Client: One residue stands out on this target: an aspartate at the end of a strand, followed at once by two prolines. The target is RlmCD, a 23S rRNA (uracil-C5)-methyltransferase, and the sequence may be only one of its domains.
Target sequence: MARQGLRPDVVVLDPPRRGCAREALDAVIAMKAPRLVYVSCEPGTLARDLRYLAIRGYQVREVQPVDMFPWTHHVESIVLMTNSGLKGK
The binder is a minibinder of 72 residues.
Starting binder sequence: MSFPPLFASMLSPGDVRVVLRALRDPEEFLRFIRAFRKSPGEYVFSDEDGREIVVKKVPPDTHIWLIADRKS

Computed backbone of the complex, before any changes:
Amino acid sequence: MARQGLRPDVVVLDPPRRGCAREALDAVIAMKAPRLVYVSCEPGTLARDLRYLAIRGYQVREVQPVDMFPWTHHVESIVLMTNSGLKGK
Amino acid sequence: MSFPPLFASMLSPGDVRVVLRALRDPEEFLRFIRAFRKSPGEYVFSDEDGREIVVKKVPPDTHIWLIADRKS
């Protein structure tokens, strides 16, 4: 019997400034990965998308600011989230 | 200042066998993810223990990647 699809250990979301579409977030949640990493350059859509994921059981564990290009004044955030209900993956 | 220990705090021995452990550096992690942005499909690499790690885009959204232990 073919095991359908990889069951991910980590899913990374790296959306544009407008953030993730709702359908994309729903697809990520359906993968049931125990860990998500959200990379964002836009705080407003980051907060929106994290709230949606939090309602679905993904708790923020760590927020890591990264200054990839110091002279551009762009700071990116790497956010680790986990869903402890999925430890049995 | 020194780089934050994000990946160390995400990982314990044996919990995560993914590219995040191999990259240890948030700047290197971002460079890696962003290099994938225009790249097609799928990357497979092995750690020294012989575990194969898949990094793969999730259609239809090219901004979403999965990282998984590849089981044969």
The aspartate is D14. What does the starting binder do with it, and what surrounds it?

Consultant: Two arginines on the binder's helix 3, R34 and R37, form salt bridges with target D14, and the backbone of the binder's H63 hydrogen-bonds to it. Beside D14 lies a greasy surface made of target V10, V12, V37, V39 and I78. The binder's F29, L30 and I33 pack there from helix 3, while its strand 3 pairs backbone to backbone with target D9, V10 and V12. All of this is computed, structures and outcomes alike: nobody has made or tested any of these binders, and every binding effect is a prediction.

Client: The first trial is D15S, on the binder's helix 2. Does the substitution disrupt the binder's association with the target?

Consultant: No, association is predicted to be unaffected, so the starting design remains the best design so far. D15 only grazes target R35. S15 instead hydrogen-bonds to target D9 and packs against it. Nearby, the binder's V19 gains target V10 and V37, but V54 loses L6. The new polar contact probably adds too little to matter.

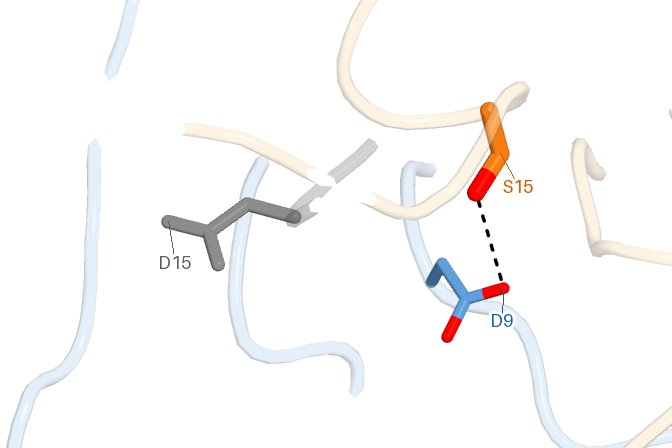
D15S on the binder, with the old side chain gray, the new one orange and target D9 blue, the old binder being laid onto the new pose. Here and below, any dashes link polar atoms that lie close in one sampled model; the text goes by what most predictions agree on, which may be fewer bonds.

Client: Next is R31K, on helix 3. How does this variant bind compared with the best design so far?

Consultant: It is predicted to bind just as the reference does, and it is not carried forward. R31 has only a glancing contact with target M68, and K31 has no lasting one. The binder's I67 also stops packing on target V10. Both side chains are long and positively charged, which may be why the swap matters so little.

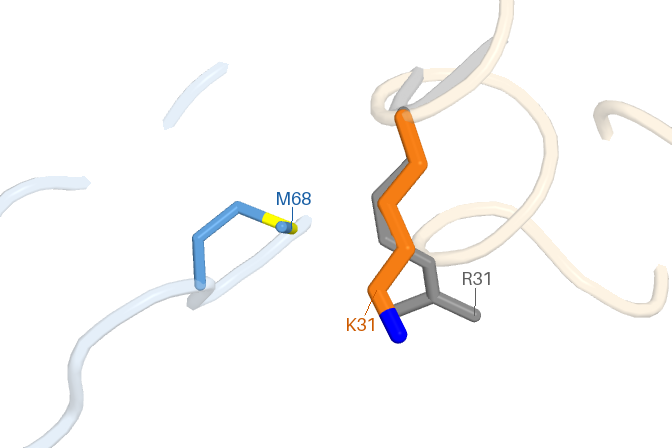
R31K on the binder's helix 3, beside target M68.

Client: R37N touches the aspartate we began with. Does the variant retain less affinity than the best design so far?

Consultant: No, it is predicted to retain the same, and the best design so far stands. R37 forms a salt bridge with target D14; the shorter, uncharged N37 keeps a hydrogen bond to it. That remaining polar link may be enough here, with R34 still close by. Elsewhere the binder's D61 gains target A24 and A68 loses L6.

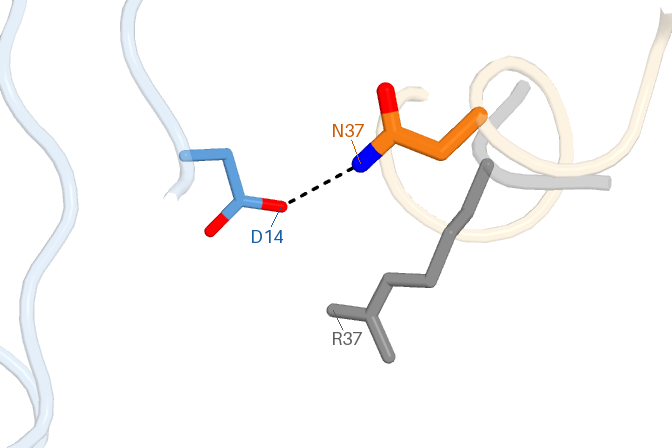
R37N on the binder's helix 3, facing target D14.

Client: Now two substitutions on helix 3 together, E27R and I33L. Do they disrupt association?

Consultant: No, association is predicted to be unaffected, and neither is kept. E27 packs on target M68. R27 still does, and its side chain also hydrogen-bonds to the backbone of target D67 and M68. L33 keeps I33's packing on target V12 but loses D14. The gain and the loss may offset each other, though the pair can't separate them.

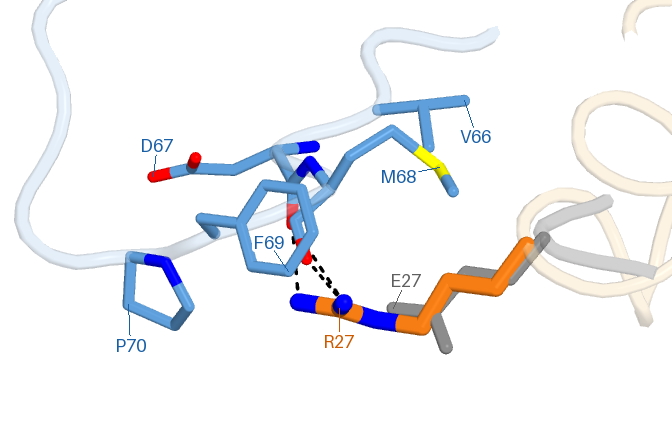
E27R on the binder's helix 3, with target V66, D67, M68, F69 and P70.

Client: The next trial pairs L6F, on helix 1, with E27K. How does the variant bind?

Consultant: Just as the reference does, by prediction, so nothing changes in the best design so far. Position 6 has no lasting target contact with either residue. K27 keeps the packing on target M68 and adds a side-chain hydrogen bond to the backbone of D67. As with R27, a long positive chain finds a partner here without a visible benefit.

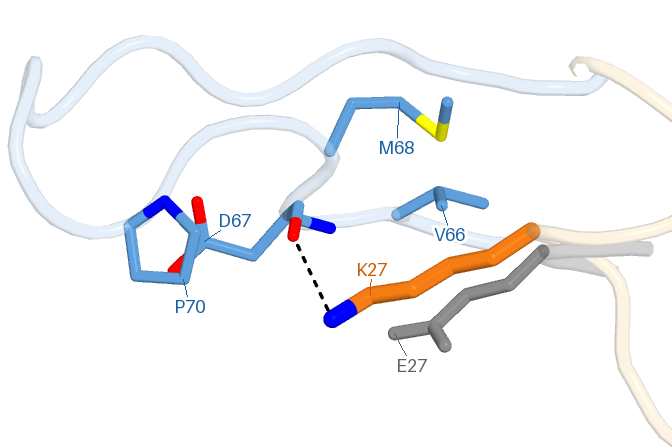
E27K on the binder's helix 3, with target V66, D67, M68 and P70.

Client: L6E puts a charge at that helix 1 position. Does it retain less affinity?

Consultant: No, the same affinity is predicted, and L6 stays. Neither L6 nor E6 has a steady contact with the target, so the new charge probably has little there to help or offend it. The one recorded change is elsewhere: the binder's I67 no longer packs on target V10.

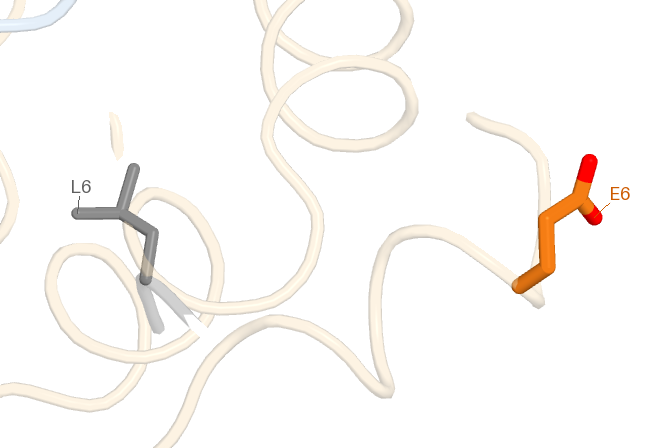
L6E on the binder's helix 1, where no target residue is close enough to be drawn, the old binder being laid onto the new pose.

Client: D61L is in the loop before strand 3. Does it disrupt association?

Consultant: No, association is predicted to be unaffected, and D61 remains. D61 has no steady target contact, whereas L61 packs on target A24. W65 also gains V12, while A68 loses L6. One small alanine may offer the leucine too little surface to count.

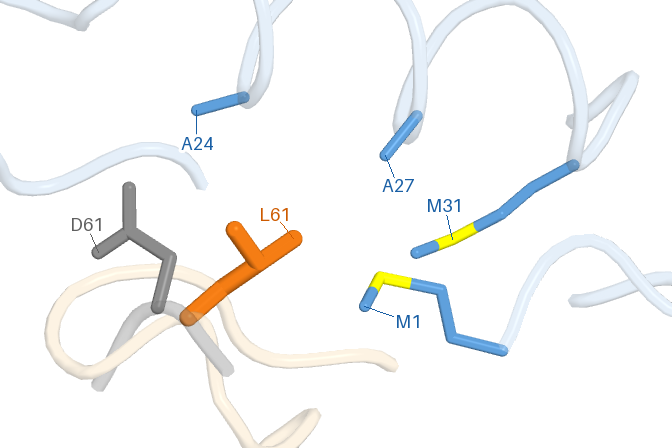
D61L in the binder's loop, with target M1, A24, A27 and M31.

Client: Next, I33L returns, now with W65I on strand 3. How does this variant bind?

Consultant: More tightly than the reference, by prediction, and both substitutions are carried forward. I65 keeps W65's backbone hydrogen bonding with target V12. L33 still packs on V12 and now reaches V39, though it gives up D14; the binder's L30 loses V39 and A68 loses L6. The contacts don't clearly explain the gain. I33L brought none alongside E27R, but W65I was not tried alone, so the credit stays with the pair.

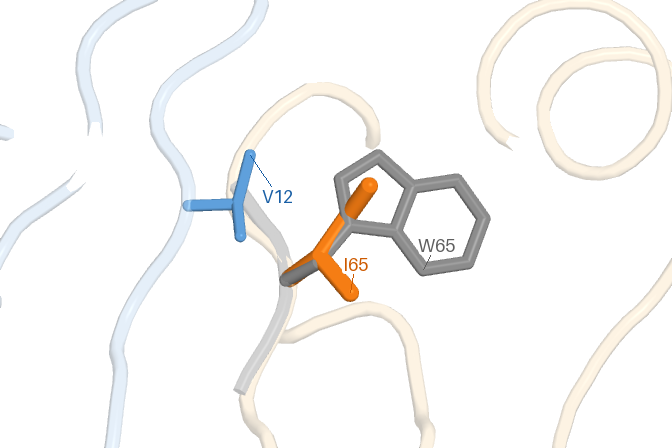
W65I on the binder's strand 3, beside target V12.

Client: Starting from that design, F29I on helix 3 is combined with I65W, which restores the original tryptophan. Is affinity lost?

Consultant: Yes, far less is predicted to be retained, and the variant is dropped. F29 packs on target V12, V37 and I78, and I65 pairs with V12 through its backbone. For the variant, the model gives no placement reliable enough to read new contacts from. Isoleucine lacks the aromatic ring and may fill this greasy patch less well, but the two substitutions can't be told apart.

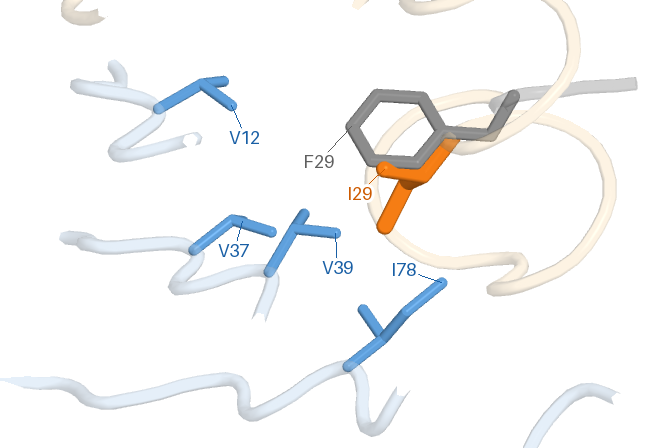
F29I on the binder's helix 3, with target V12, V37, V39 and I78.

Client: Now three together: V19L on helix 2, H63M in the loop and L66D on strand 3. Do they disrupt association?

Consultant: Yes, association is predicted to be disrupted, and none is kept. The binder shifts on the target. L19 gives up target R35 and L80 for V37. M63 moves H63's backbone bonding from D14 to V12 and loses the packing on D14, P15 and P16. L66 packs on target P8; D66 instead bridges to K89 but sits near D9. That like charge may contribute, though no single substitution can be blamed.

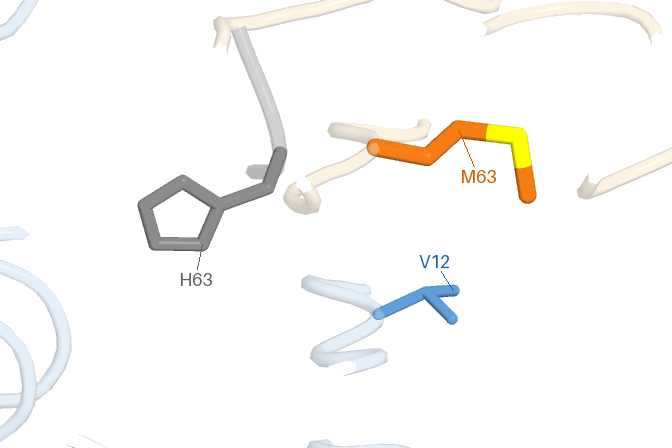
H63M in the binder's loop, beside target V12, the old binder being laid onto the new pose.

Client: L66Y on strand 3 comes with K71R near the binder's end. How does the variant bind?

Consultant: More weakly than the reference, by prediction, so L66 and K71 stay. Y66 still packs on target P8 as L66 does, and position 71 has no steady contact either way. Yet the binder shifts: V58 loses target M31 and H63 loses P15, while T62 gains A24. The bulkier tyrosine may force that movement, but the pairing leaves this open.

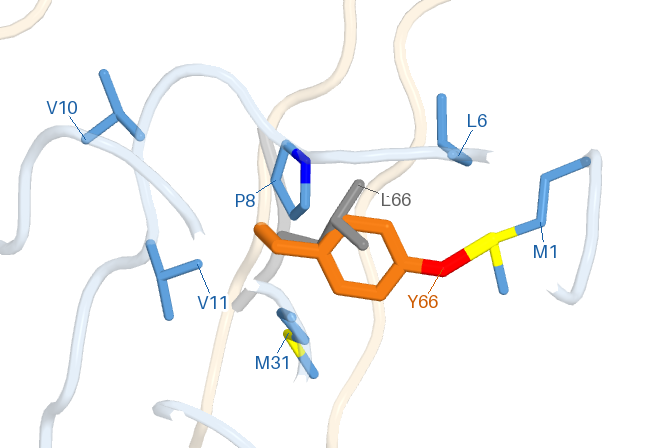
L66Y on the binder's strand 3, with target M1, L6, P8, V10, V11 and M31.

Client: Three buried-looking leucines change next: L23I on helix 2, with L30M and L33Q on helix 3. Is less affinity retained?

Consultant: Yes, far less is predicted, and all three leucines remain. L23 packs on target E62 and L80, L30 on V66, M68, E76 and I78, and L33 on V12 and V39. The variant's placement is too uncertain to show what replaces these contacts. Polar Q33 is probably a poor match for two valines, but its share of the loss is unknown.

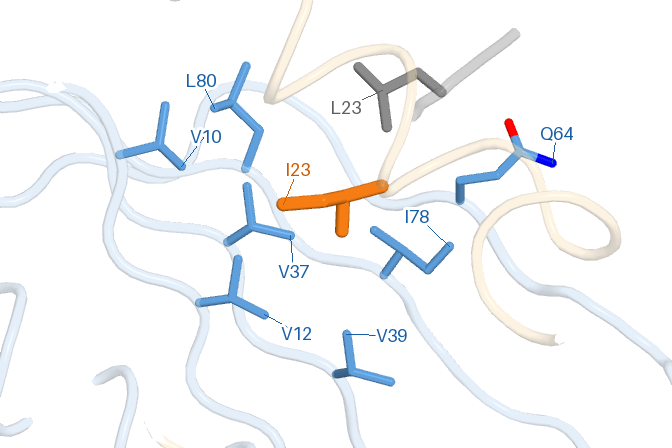
L23I on the binder's helix 2, with target V10, V12, V37, V39, Q64, I78 and L80, the variant being laid onto the earlier design's pose.

Client: L33Y, D61S and I67F are tried together, on helix 3, in the loop and on strand 3. Is association disrupted?

Consultant: Yes, disruption is predicted, and the best design so far is unchanged. L33 packs on target V12 and V39, D61 merely brushes A24, and I67 pairs through its backbone with D9 and V10. No dependable arrangement emerges for the variant. Two larger aromatic side chains may crowd a close-fitting surface, but the three effects are not separated.

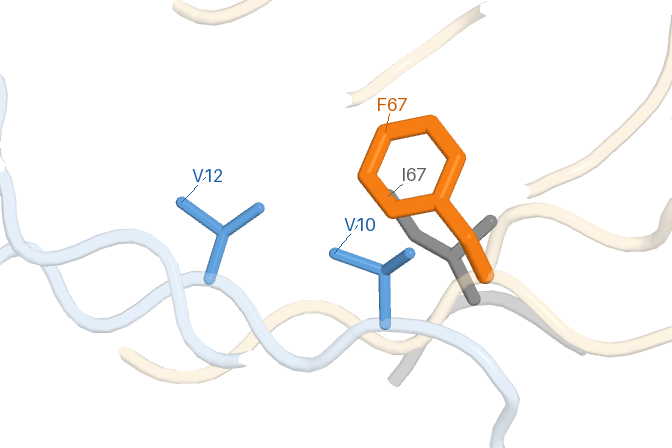
I67F on the binder's strand 3, with target V10 and V12.

Client: P13D and S72Q both lie in loops, the second at the binder's very end. How does this variant bind?

Consultant: More weakly than the reference, by prediction, and neither is kept. Position 13 has no steady target contact before or after. S72 skims target D9, and Q72 skims G5 and L6 instead. Meanwhile the binder's L30 gains V39 and L66 gains V11 and M31. The contacts therefore don't explain the loss.

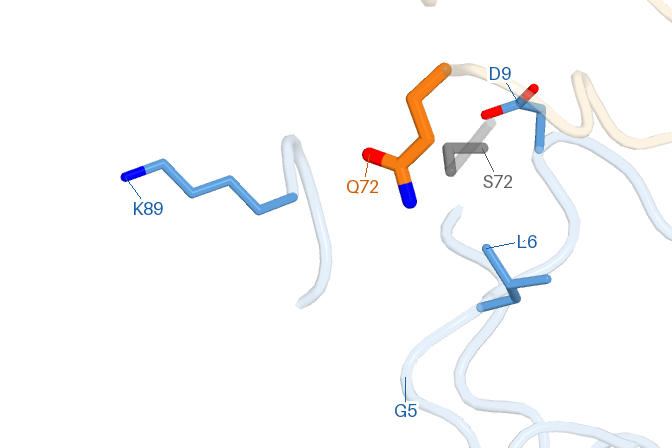
S72Q at the binder's end, with target G5, L6, D9 and K89.

Client: L30R and R37I, both on helix 3, add one positive charge and remove another. Does the variant retain less affinity?

Consultant: Yes, far less is predicted, and it is set aside. L30 packs on target V66, M68, E76 and I78, while R37 holds D14 by a salt bridge. The variant has no trustworthy placement. I37 can't pair with the charge on D14, which may hurt, but the trial doesn't show which substitution does the damage.

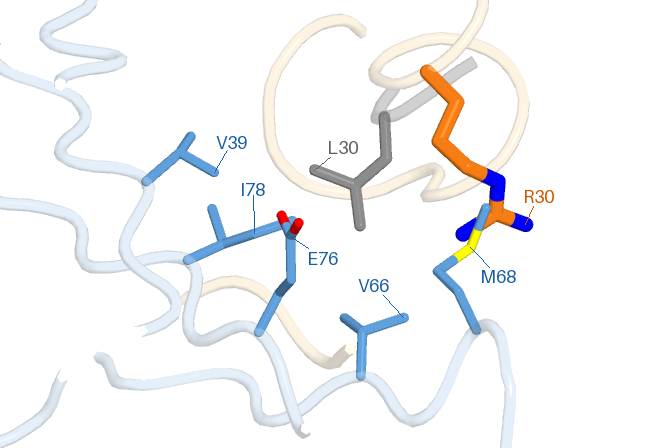
L30R on the binder's helix 3, with target V39, V66, M68, E76 and I78, the variant being laid onto the earlier design's pose.

Client: D61F puts an aromatic ring in the loop where leucine was tried. Does it disrupt association?

Consultant: No, association is predicted to be promoted, and D61F joins the best design so far. D61 hardly meets target A24; F61 packs on E23, A24 and A27. The binder's L30 also gains V39. The larger side chain probably covers more of the target's helix than L61, which reached only A24. This substitution was made alone, so the predicted gain is its own.

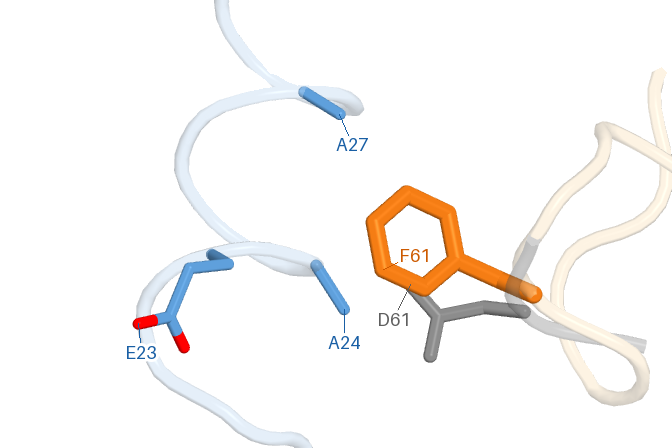
D61F in the binder's loop, with target E23, A24 and A27.

Client: D15A on helix 2 is joined with I67E on strand 3. How does the variant bind?

Consultant: Far more weakly than the reference, by prediction, so both are rejected. D15 barely meets target R35. I67 packs on V10 and pairs through its backbone with D9 and V10. The variant can't be placed with confidence. A negative E67 near target D9 is a plausible problem, though D15A shares the trial.

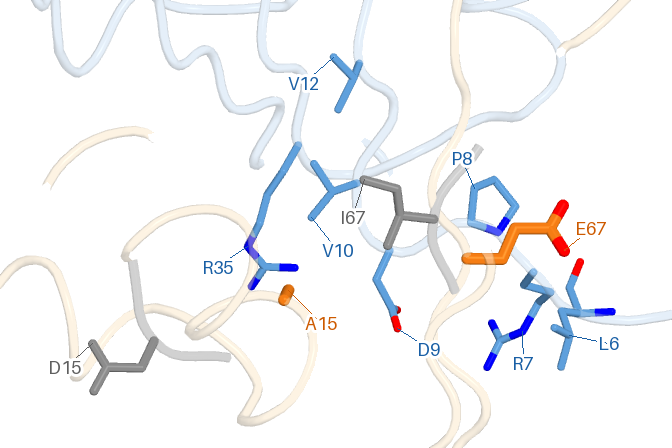
I67E and D15A on the binder, with target L6, R7, P8, D9, V10, V12 and R35.

Client: P13G, D15S and L30R come together, in a loop, on helix 2 and on helix 3. Is less affinity retained?

Consultant: No, more is predicted, and all three are carried forward. L30 packs on target V39, V66, M68, E76 and I78; R30 trades that for a salt bridge with E76. G13 has no steady contact, and S15 only skims D9 and V10. The binder's V19 gains V10 and V37, while I67 loses V10 and D69 sits near the like charge of D9. Pairing with E76 may help, but the credit is shared: D15S alone changed nothing, and L30R did badly alongside R37I.

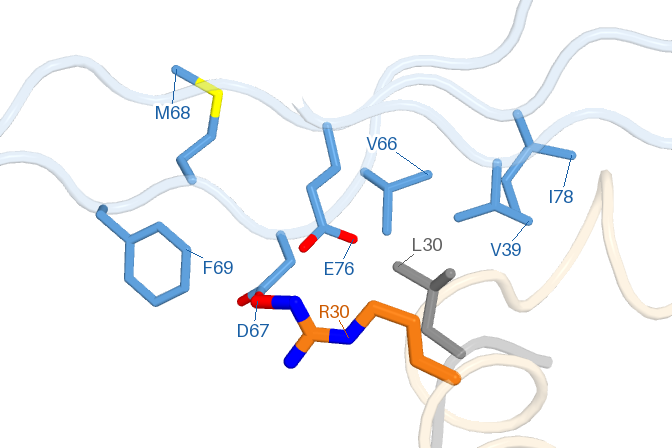
L30R on the binder's helix 3, with target V39, V66, D67, M68, F69, E76 and I78.

Client: And L20M, on helix 2. Does it disrupt association?

Consultant: No, association is predicted to be unaffected, and L20 stays. Neither residue has a steady target contact, so a swap between two greasy side chains probably gives the target little to notice.

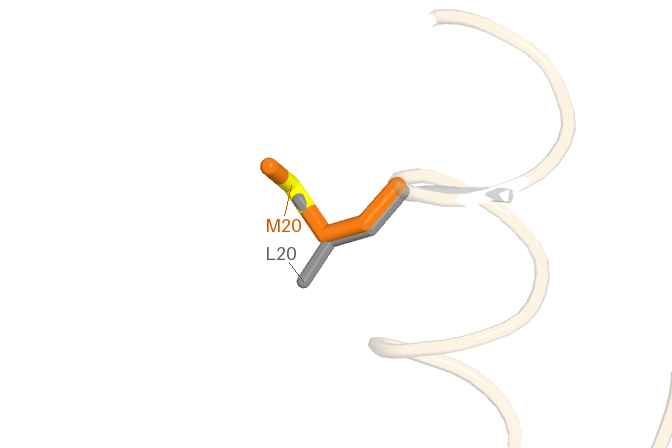
L20M on the binder's helix 2, where no target residue is close enough to be drawn.

Client: Which design is the best overall, then?

Consultant: The one carrying P13G, D15S, L30R, I33L, D61F and W65I. It is predicted to bind far better than the starting design, with a confidently modelled interface.
Final binder sequence: MSFPPLFASMLSGGSVRVVLRALRDPEEFRRFLRAFRKSPGEYVFSDEDGREIVVKKVPPFTHIILIADRKS

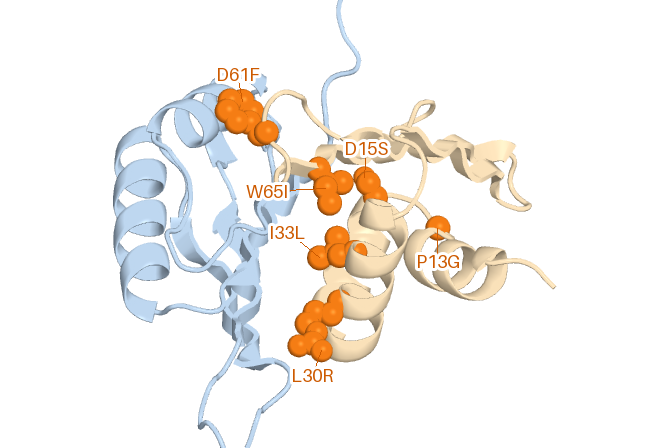
The whole final complex, with the target pale blue, the binder pale orange and the side chains that differ from the start shown as orange spheres.

Client: What does this target want from a binder?

Consultant: The predictions favor a greasy core with charges at its edge. For target V12, V37 and I78, they favor keeping F29, with leucine at 33; glutamine and tyrosine at 33 appear only in losing combinations. L23, against target E62 and L80, is also worth keeping.

Facing target D14, position 37 wants a polar side chain: arginine and asparagine are predicted to serve equally, while isoleucine appears in a heavy loss. At 30, arginine can pair with target E76, but only one of its two combinations does well.

The clearest single lesson is phenylalanine at 61, covering target E23, A24 and A27, where leucine brings no gain. Along strand 3, keep the backbone pairing with target D9, V10 and V12, with isoleucine at 65 and 67 and leucine at 66. Avoid acids at 66 and 67, near D9, and be wary of larger aromatics there; all of these lost, though always in company. H63, beside D14 and P15, also merits keeping.

Positions 6, 20, 27 and 31 tolerate the changes tried, so they offer freedom rather than affinity. Position 13 is a caution: it has no steady contact, yet aspartate appears in a loss and glycine in a gain, for reasons the contacts don't show.